Shaping a minibinder against a bacterial RNA methyltransferase

A tryptophan on one of the target's helices offers a broad, flat ring for a binder to pack against. It belongs to ribosomal RNA large subunit methyltransferase H from Coxiella burnetii, and in this study a 67-residue minibinder was modified against that protein one mutation at a time. Nothing was measured in the laboratory: all structures and binding effects were computational predictions.

Target sequence: MKINVVAVGKRLPAWIKAGFQSYADRLPRDFDLNLIEIAAFKRSKGADLKKIMLQESQQLIDAVPKESEIIVLDRLGEEVDTPTLAQKLSQWRHENRSISLLIGGPEGLSATCIDKARWVWSLSALTLPHALARVIVAEQIYRAWSIITNHPYHR

Starting binder sequence: SFDEADLSPEVRAALRRFLADPERWFREQGLPVYEELIAQFVRIVEEAYEAGELNEEFLRLFFGLPQ

In silico complex, binder last:
């Protein structure tokens, strides 16, 4: 099973990618977690933030591999506990599906992005630090895998 | 070396609140309160401090504050 986290924010400090990779490296080859970084648009003084959000959303969609199921991270999505996330990952693995989880910039994702999603996931009802969301997602996916395999990490 | 006085008041306050009680900070953000996840975030700040990389730009990104 291949899981792609497609996130706005390229050329971020190395500690963000290292945080993500620390969980991805612990996953087996048949549960492959990858990071695809999208270049953020510059938010200069007076920039049209809605236009930037729309452009970043389109770049996220364009980066999704063919035949990959789209999941989006959005504060208005479904909040789930780790056992529920594990059930979803197990189901997608059983269906032999590639998953691409989209994480927007500070202004979030377009309605078009959200409408394409098979599932809309919420880590929090509050606004999250967008650059750290990928690290939290990686930890949550690894924790869910530990439940699927009965690995002691989840306890 | 890192000097907290070089931070903006907003960022300095955020850093102080986070370091004083990272678990509370996770709750305030509505984030999952797991010991290992919280420890990871604390370690990110500690490693940046040790590497001389802890600064205004780093912390604005870490706390999700506007650049």
């Amino acid at each position: 099973m291949k899981i792609n986290v497609v996130a706005v924010g390229k050329r971020l400090p190395a500690w963000i990618k290292a945080g993500f990779q620390s969980y991805a490296d612990r996953l087996p080859r048949d549960f492959d977690l990858n990071l695809i970084e999208i270049a953020a648009f510059k938010r200069s003084k007076g920039a049209d933030l809605k236009k930037i959000m729309l452009q970043e959303s389109q770049q996220l969609i364009d980066a999704v591999p063919k035949e990959s199921e789209i999941i989006v991270l959005d504060r208005l999505g479904e909040e789930v506990d780790t056992p529920t996330l594990a059930q979803k990952l197990s189901q997608w693995r059983h269906e032999n599906r590639s998953i691409s989880l989209l994480i927007g910039g500070p202004e979030g994702l377009s309605a078009t992005c959200i409408d394409k999603a098979r599932w809309v996931w919420s880590l929090s009802a509050l606004t999250l630090p967008h650059a750290l969301a990928r690290v939290i997602v990686a930890e949550q996916i690894y924790r869910a895998w530990s439940i699927i395999t009965n690995h002691p990490y989840h306890r | 070396s890192f000097d907290e006085a070089d931070l903006s008041p907003e960022v300095r306050a955020a850093l102080r609140r986070f370091l004083a009680d990272p678990e509370r900070w996770f709750r305030e953000q509505g984030l999952p309160v797991y010991e290992e996840l919280i420890a990871q975030f604390v370690r990110i700040v500690e490693e940046a401090y040790e590497a001389g990389e802890l600064n205004e730009e780093f912390l604005r990104l870490f706390f999700g504050l506007p650049q």

The tryptophan was target W15. In the starting model, binder I44 in helix 3 and binder F58 and F62 in helix 4 packed against it. Binder L31, L37 and F41 covered nonpolar target residues that included L128, L132 and I136, while binder Y34 and E36 met a more polar region around target R143. Each trial was compared with the best design so far, called the template, which at first was the starting binder.

Trial 1 introduced E36Y, and the predicted effect was negative. The glutamate, in binder helix 3, had formed a salt bridge with target R143 and packed against target Y153. With tyrosine, the complex could not be modelled reliably, so the new contacts were unknown. Removing a negative charge beside an arginine was a plausible cause, and the template kept E36.

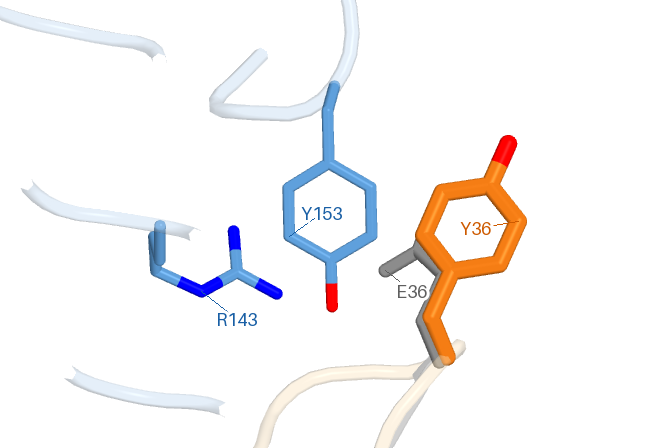
Mutation E36Y near target R143 and Y153, with the old side chain in gray, the new one in orange and target residues in blue. Throughout, dashed lines are the polar contacts of just the one model drawn; the text follows the consensus of the predictions, so the two can differ.

In trial 2, F58W left predicted affinity essentially unchanged. Both the phenylalanine and its replacement packed against target W15 from helix 4. The larger ring system was accommodated but found no additional partner, which suggested that phenylalanine already supplied the useful aromatic surface. F58 was retained.

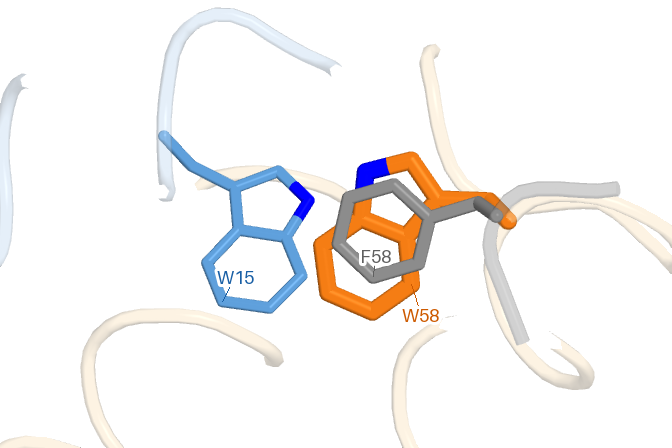
Mutation F58W beside target W15.

The Y34S mutation of trial 3 gave a predicted gain. The tyrosine, in the binder loop preceding helix 3, had hydrogen-bonded to target T82 and packed against target R143. Serine instead formed hydrogen bonds with target E139 and R143, and binder Q40 acquired one with target Y23. A hydroxyl can both donate and accept hydrogen bonds, and holding it close to the backbone apparently suited this charged patch better than carrying it at the end of a ring. The S34 design became the template.

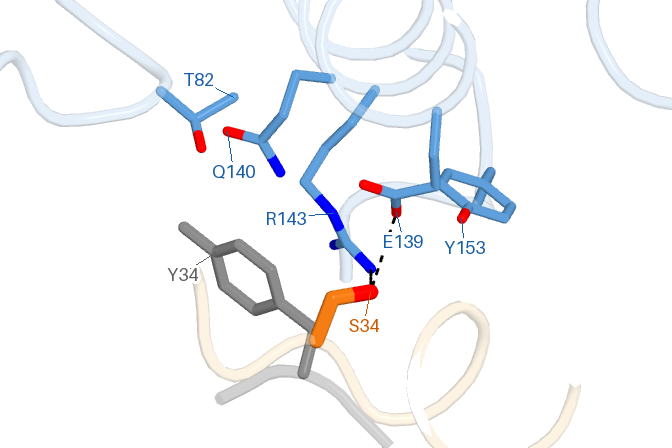
Mutation Y34S with target T82, E139, Q140, R143 and Y153.

Trial 4 tested L37W, and predicted affinity decreased sharply. From helix 3, the leucine had packed against target I136 and E139. The tryptophan variant yielded no dependable model of the complex. A bulky, rigid indole probably could not fit the space that leucine filled against the target helix, and the mutation was discarded.

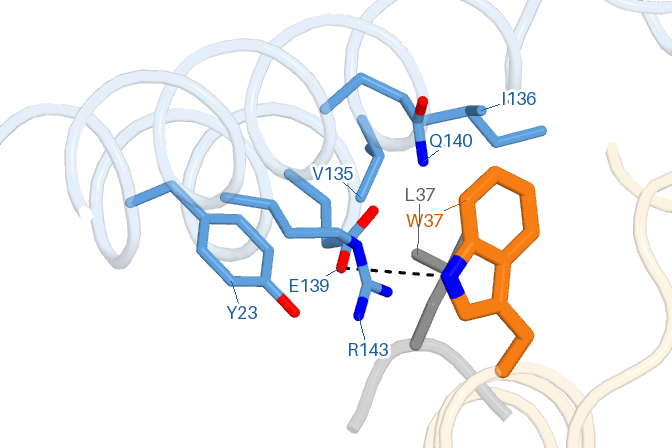
Mutation L37W among target Y23, V135, I136, E139, Q140 and R143.

For P32L, in trial 5, the result was a predicted loss. The loop proline had rested against target I136 and Q140, whereas leucine only grazed Q140 and R143. Neighboring contacts also shifted: binder S34 lost its hydrogen bond to target R143 and gained one to Y153, while binder L31 and L37 reached target L123 and Y23, respectively. Proline restricts the backbone, so it may have been shaping the loop as well as supplying contact surface. It stayed in the template.

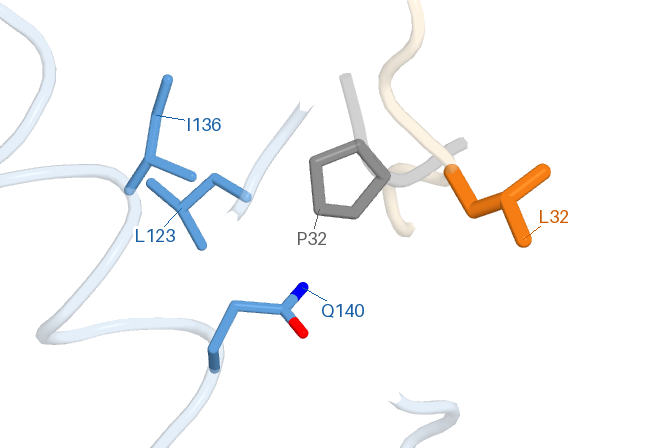
Mutation P32L near target L123, I136 and Q140.

Predicted affinity decreased with F62Y in trial 6. This phenylalanine in helix 4 had packed against both target W15 and L132, but tyrosine kept only the W15 contact. A new hydrogen bond from binder Q40 to the backbone of target G19 did not compensate. The added hydroxyl may have been poorly suited to these nonpolar surroundings, and F62 was kept.

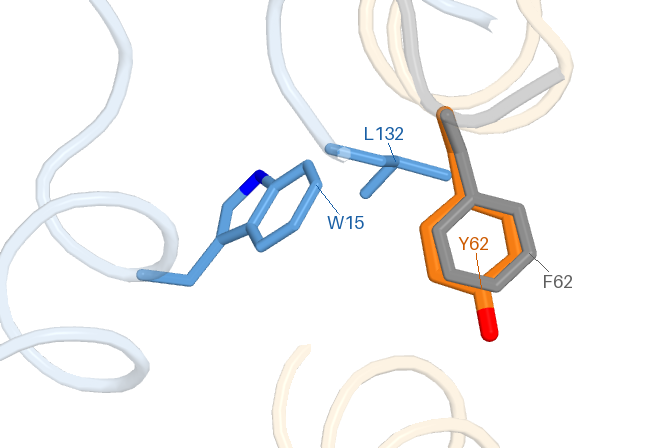
Mutation F62Y beside target W15 and L132.

Trial 7 made the mutation Q40E, with a neutral predicted effect. The glutamine in helix 3 had packed against target Y23 and hydrogen-bonded to it, while glutamate made only marginal contact with target G19, S22 and Y23. Since the hydrogen bond could be given up at no evident cost, it probably contributed little. The template was unchanged.

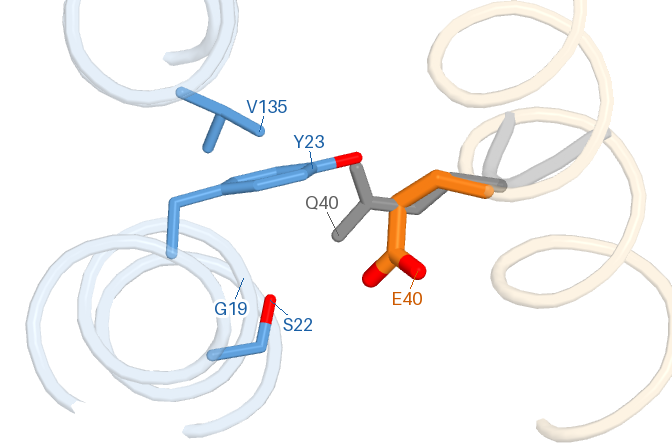
Mutation Q40E with target G19, S22, Y23 and V135.

In trial 8 the mutation was W25Y, and the predicted effect was positive. Neither residue at this helix 2 position made steady contact with the target. The differences appeared elsewhere: binder L31 gained packing against target S124, T127 and P129, and binder Q40 stopped packing against target Y23. The smaller aromatic residue may have altered the binder's internal packing and let the following loop settle differently, although the contacts did not establish this mechanism. Y25 joined S34 in the template.

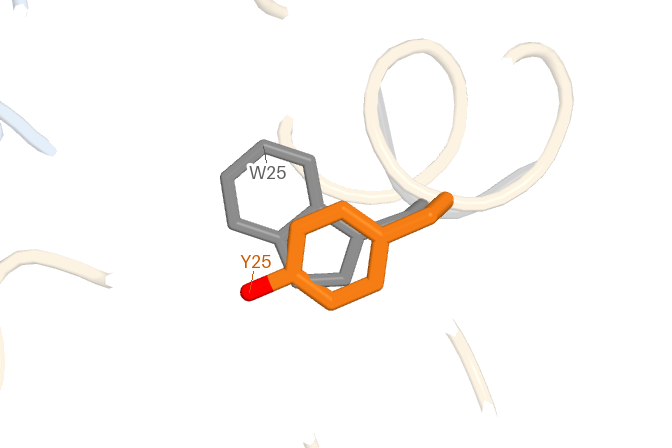
Mutation W25Y, with no target residue close enough to be drawn.

A charge reversal, E28K, came in trial 9 and produced a large predicted loss. Glutamate and lysine alike only brushed target L126 from helix 2, so direct contacts did not explain the result. However, binder L31 lost its packing against target S124, T127 and P129 and moved onto L128, while binder Q40 packed against target Y23 again. The change of charge may have disturbed the loop indirectly. E28 was retained.

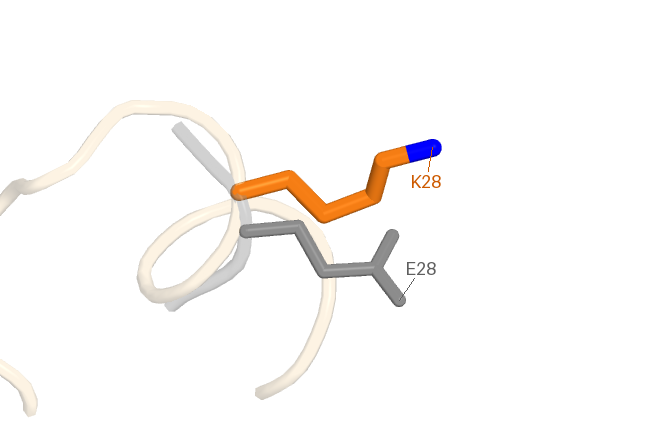
Mutation E28K, with no target residue near enough to appear.

With Q40L in trial 10, predicted affinity stayed about the same. Leucine gave up the hydrogen bond to target Y23 and lay only loosely against target G19, S22, Y23 and V135, while binder E36 began to pack against Y23. As with glutamate, losing the hydrogen bond seemed to matter little, but nonpolar character without close packing brought no benefit. The mutation was not adopted.

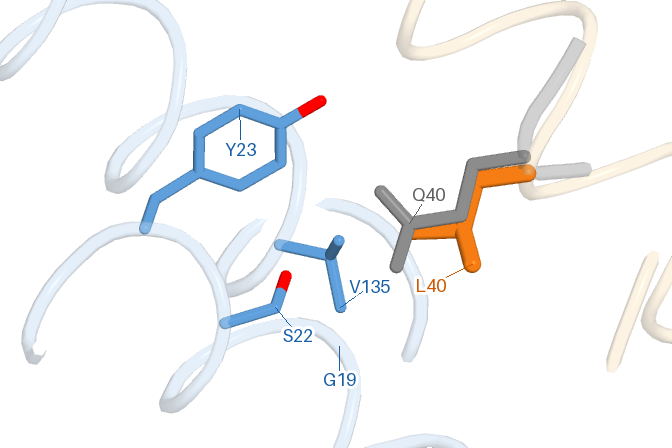
Mutation Q40L among target G19, S22, Y23 and V135.

Trial 11 examined F58R, for which the predicted effect was negative. Arginine packed against target P13 in place of target W15. Although arginine can lie against a tryptophan ring in a cation–π interaction, it did not do so in this model. The loss of aromatic packing was the likely cost, and the template kept its phenylalanine.

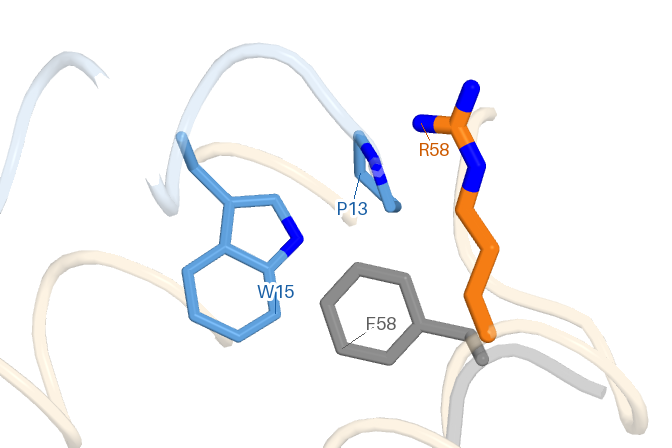
Mutation F58R near target P13 and W15.

At the same position, F58L in trial 12 lowered predicted affinity substantially. Leucine still packed against target W15, but binder L31 lost its contacts with target S124, T127 and P129. Binder Q40 gained packing against target Y23 and a hydrogen bond to the backbone of G19, without rescuing the design. Taken together, the variants at position 58 suggested that a hydrophobic contact was not enough, and that a broad aromatic face helped seat the binder. F58 again remained.

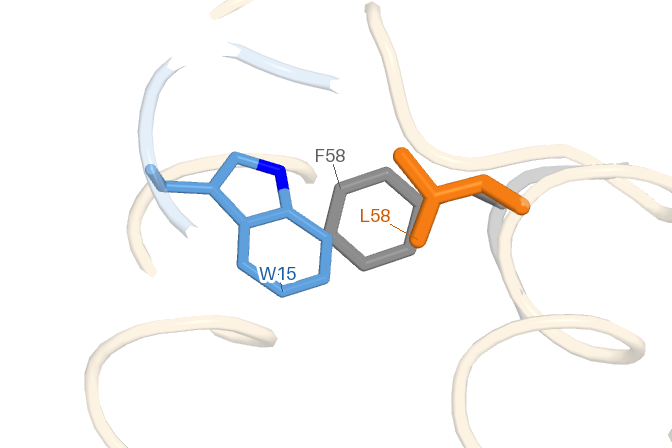
Mutation F58L beside target W15.

Trial 13, G30A, brought neither a predicted gain nor a predicted loss. The loop glycine had been in slight contact with target L123, S124 and L126, and alanine packed against L126. The methyl group was tolerated, but its small contribution may have been offset by reduced backbone freedom. The template kept glycine.

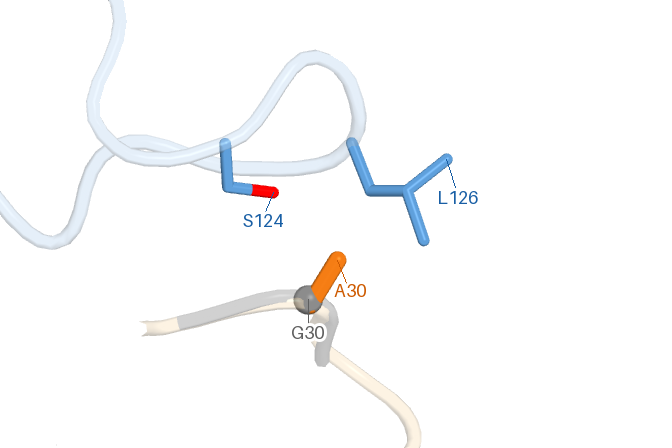
Mutation G30A with target S124 and L126.

In trial 14, F63K had a strongly negative predicted effect. The phenylalanine, in helix 4, had made only glancing contact with target P129, yet no reliable binding arrangement was found for the lysine variant. So slight a contact could hardly explain the outcome. F63 may have supported the binder's own hydrophobic core, where a charged residue would be disruptive, and it was left in place.

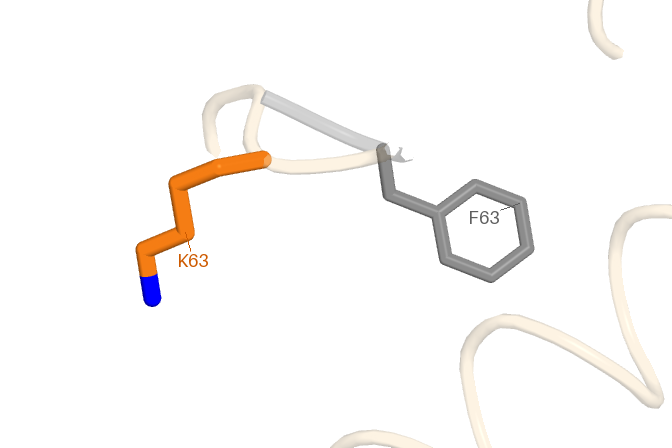
Mutation F63K, with the variant laid onto the earlier design's pose and no target residue close enough to be drawn.

The mutation in trial 15 was Q29L, and predicted affinity did not change appreciably. This helix 2 residue hydrogen-bonded to target S124 through the backbone, so the bond survived replacement of the side chain. Leucine added packing against target T127, but an extra contact did not in itself make a better design. Q29 was kept.

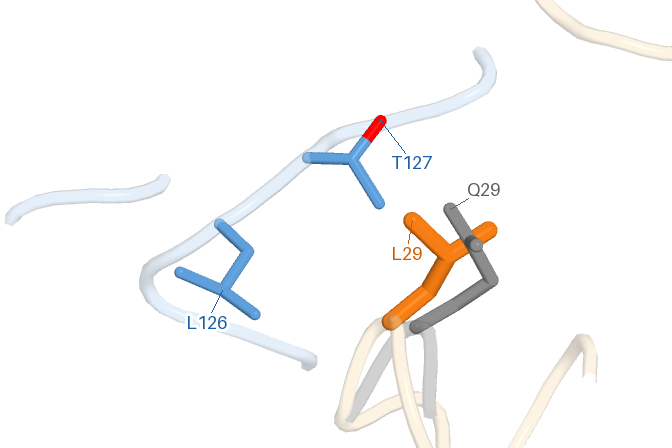
Mutation Q29L near target L126 and T127.

Trial 16 repeated F62Y, now on the template containing Y25, and gave a large predicted loss. This time tyrosine preserved the packing against both target W15 and L132. Binder L31, however, traded target S124, T127 and P129 for L128, and binder Q40 regained packing against target Y23. Loss of the L132 contact therefore could not explain both F62Y results. A cost of placing a hydroxyl in a nonpolar environment was consistent with both, and the mutation was again rejected.

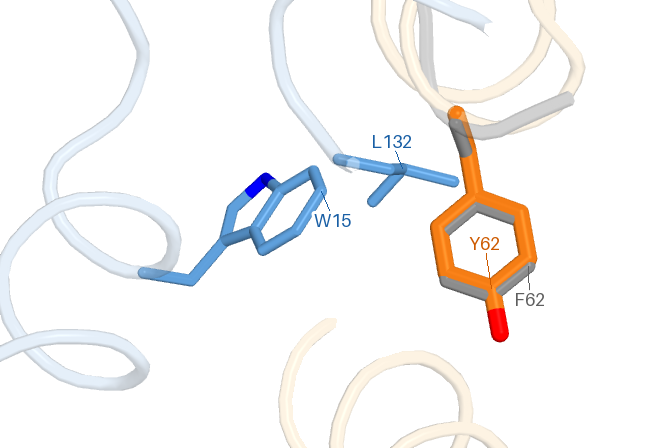
Mutation F62Y on the template containing Y25, beside target W15 and L132.

Predicted affinity increased with Q40F in trial 17. Phenylalanine gave up the hydrogen bond to target Y23 and packed against target W15 and G19. Binder E36 now hydrogen-bonded to Y23 and packed against it, and binder L37 gained contact with target V135, although binder L61 lost contact with target I16. Glycine has no side chain, so G19 leaves room on the helix surface next to W15. A flat ring apparently filled that room in a way that glutamine, glutamate and leucine had not. F40 was carried into the template.

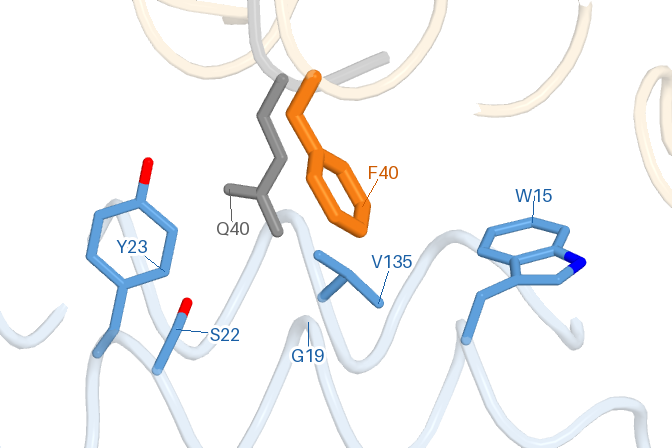
Mutation Q40F with target W15, G19, S22, Y23 and V135.

Trial 18 introduced L31F, and a large predicted loss followed. The loop leucine had packed against target S124, T127, P129 and I136. Phenylalanine kept S124, P129 and I136 but exchanged T127 for L123 and L128, and binder L37 lost its contact with target V135. The ring touched a wide area, yet its bulk may have displaced the neighboring part of the binder. L31 was retained.

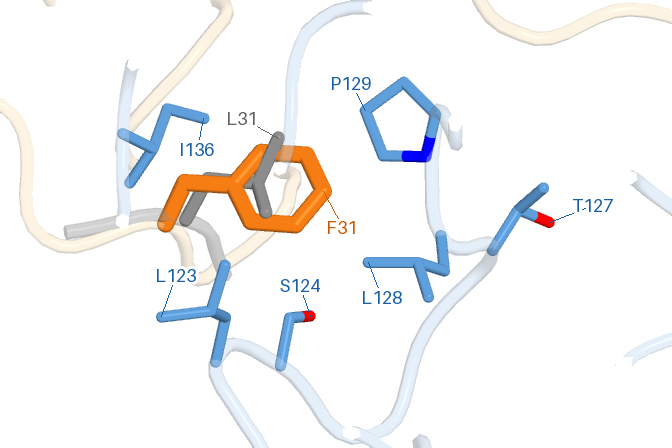
Mutation L31F among target L123, S124, T127, L128, P129 and I136.

In trial 19, F40A caused a steep decrease in predicted affinity. Alanine made no lasting contact with the target, so the packing against target W15 and G19 disappeared. Binder L37 also lost target V135, and binder F41 lost W15. This supported the inference that the ring at position 40 both made its own contacts and helped position the rest of helix 3. The template kept F40.

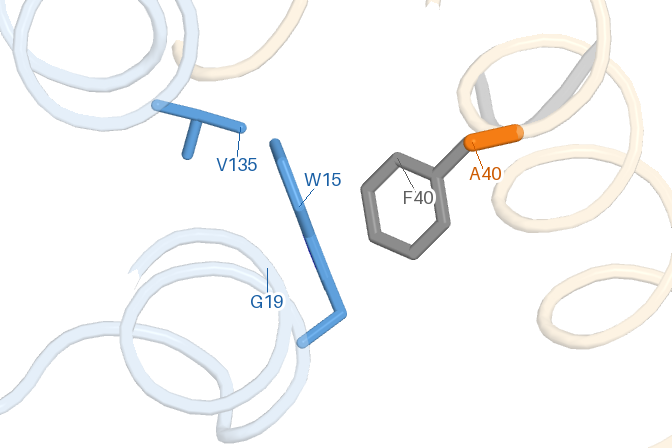
Mutation F40A near target W15, G19 and V135.

The best design overall was the one from trial 17, carrying W25Y, Y34S and Q40F. Its predicted binding was far better than that of the starting design, and its interface was modelled with confidence.

Final binder sequence: SFDEADLSPEVRAALRRFLADPERYFREQGLPVSEELIAFFVRIVEEAYEAGELNEEFLRLFFGLPQ

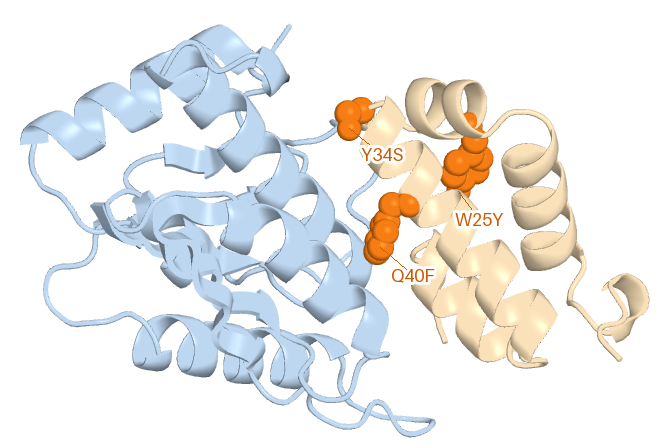
The final complex, with the target in pale blue, the binder in pale orange and side chains that differ from the start as orange spheres.

For this target, the predictions favored surrounding W15 with nonpolar, mostly aromatic side chains, supplied by binder F40, F41, I44, F58 and F62. Position 40 did best with a ring that also covered target G19. Position 58 accepted phenylalanine or tryptophan but not leucine or arginine, and position 62 preferred phenylalanine to tyrosine. Binder L61 extended this surface to target L12, P13 and A131, though neither it nor F41 or I44 was varied.

Around target I136 and the loop from L123 to P129, the predictions favored leucine at binder positions 31 and 37 over the larger aromatics tried, and proline at 32. At the polar edge, they favored serine at 34, which hydrogen-bonded to target E139, and glutamate at 36, which in the final model hydrogen-bonded to target Y23 and formed a salt bridge with target R26. Positions 29 and 30 tolerated the nonpolar substitutions tried, without benefit. Residues with little or no target contact also mattered: tyrosine was preferred to tryptophan at 25, and lysine was to be avoided at 28 and 63.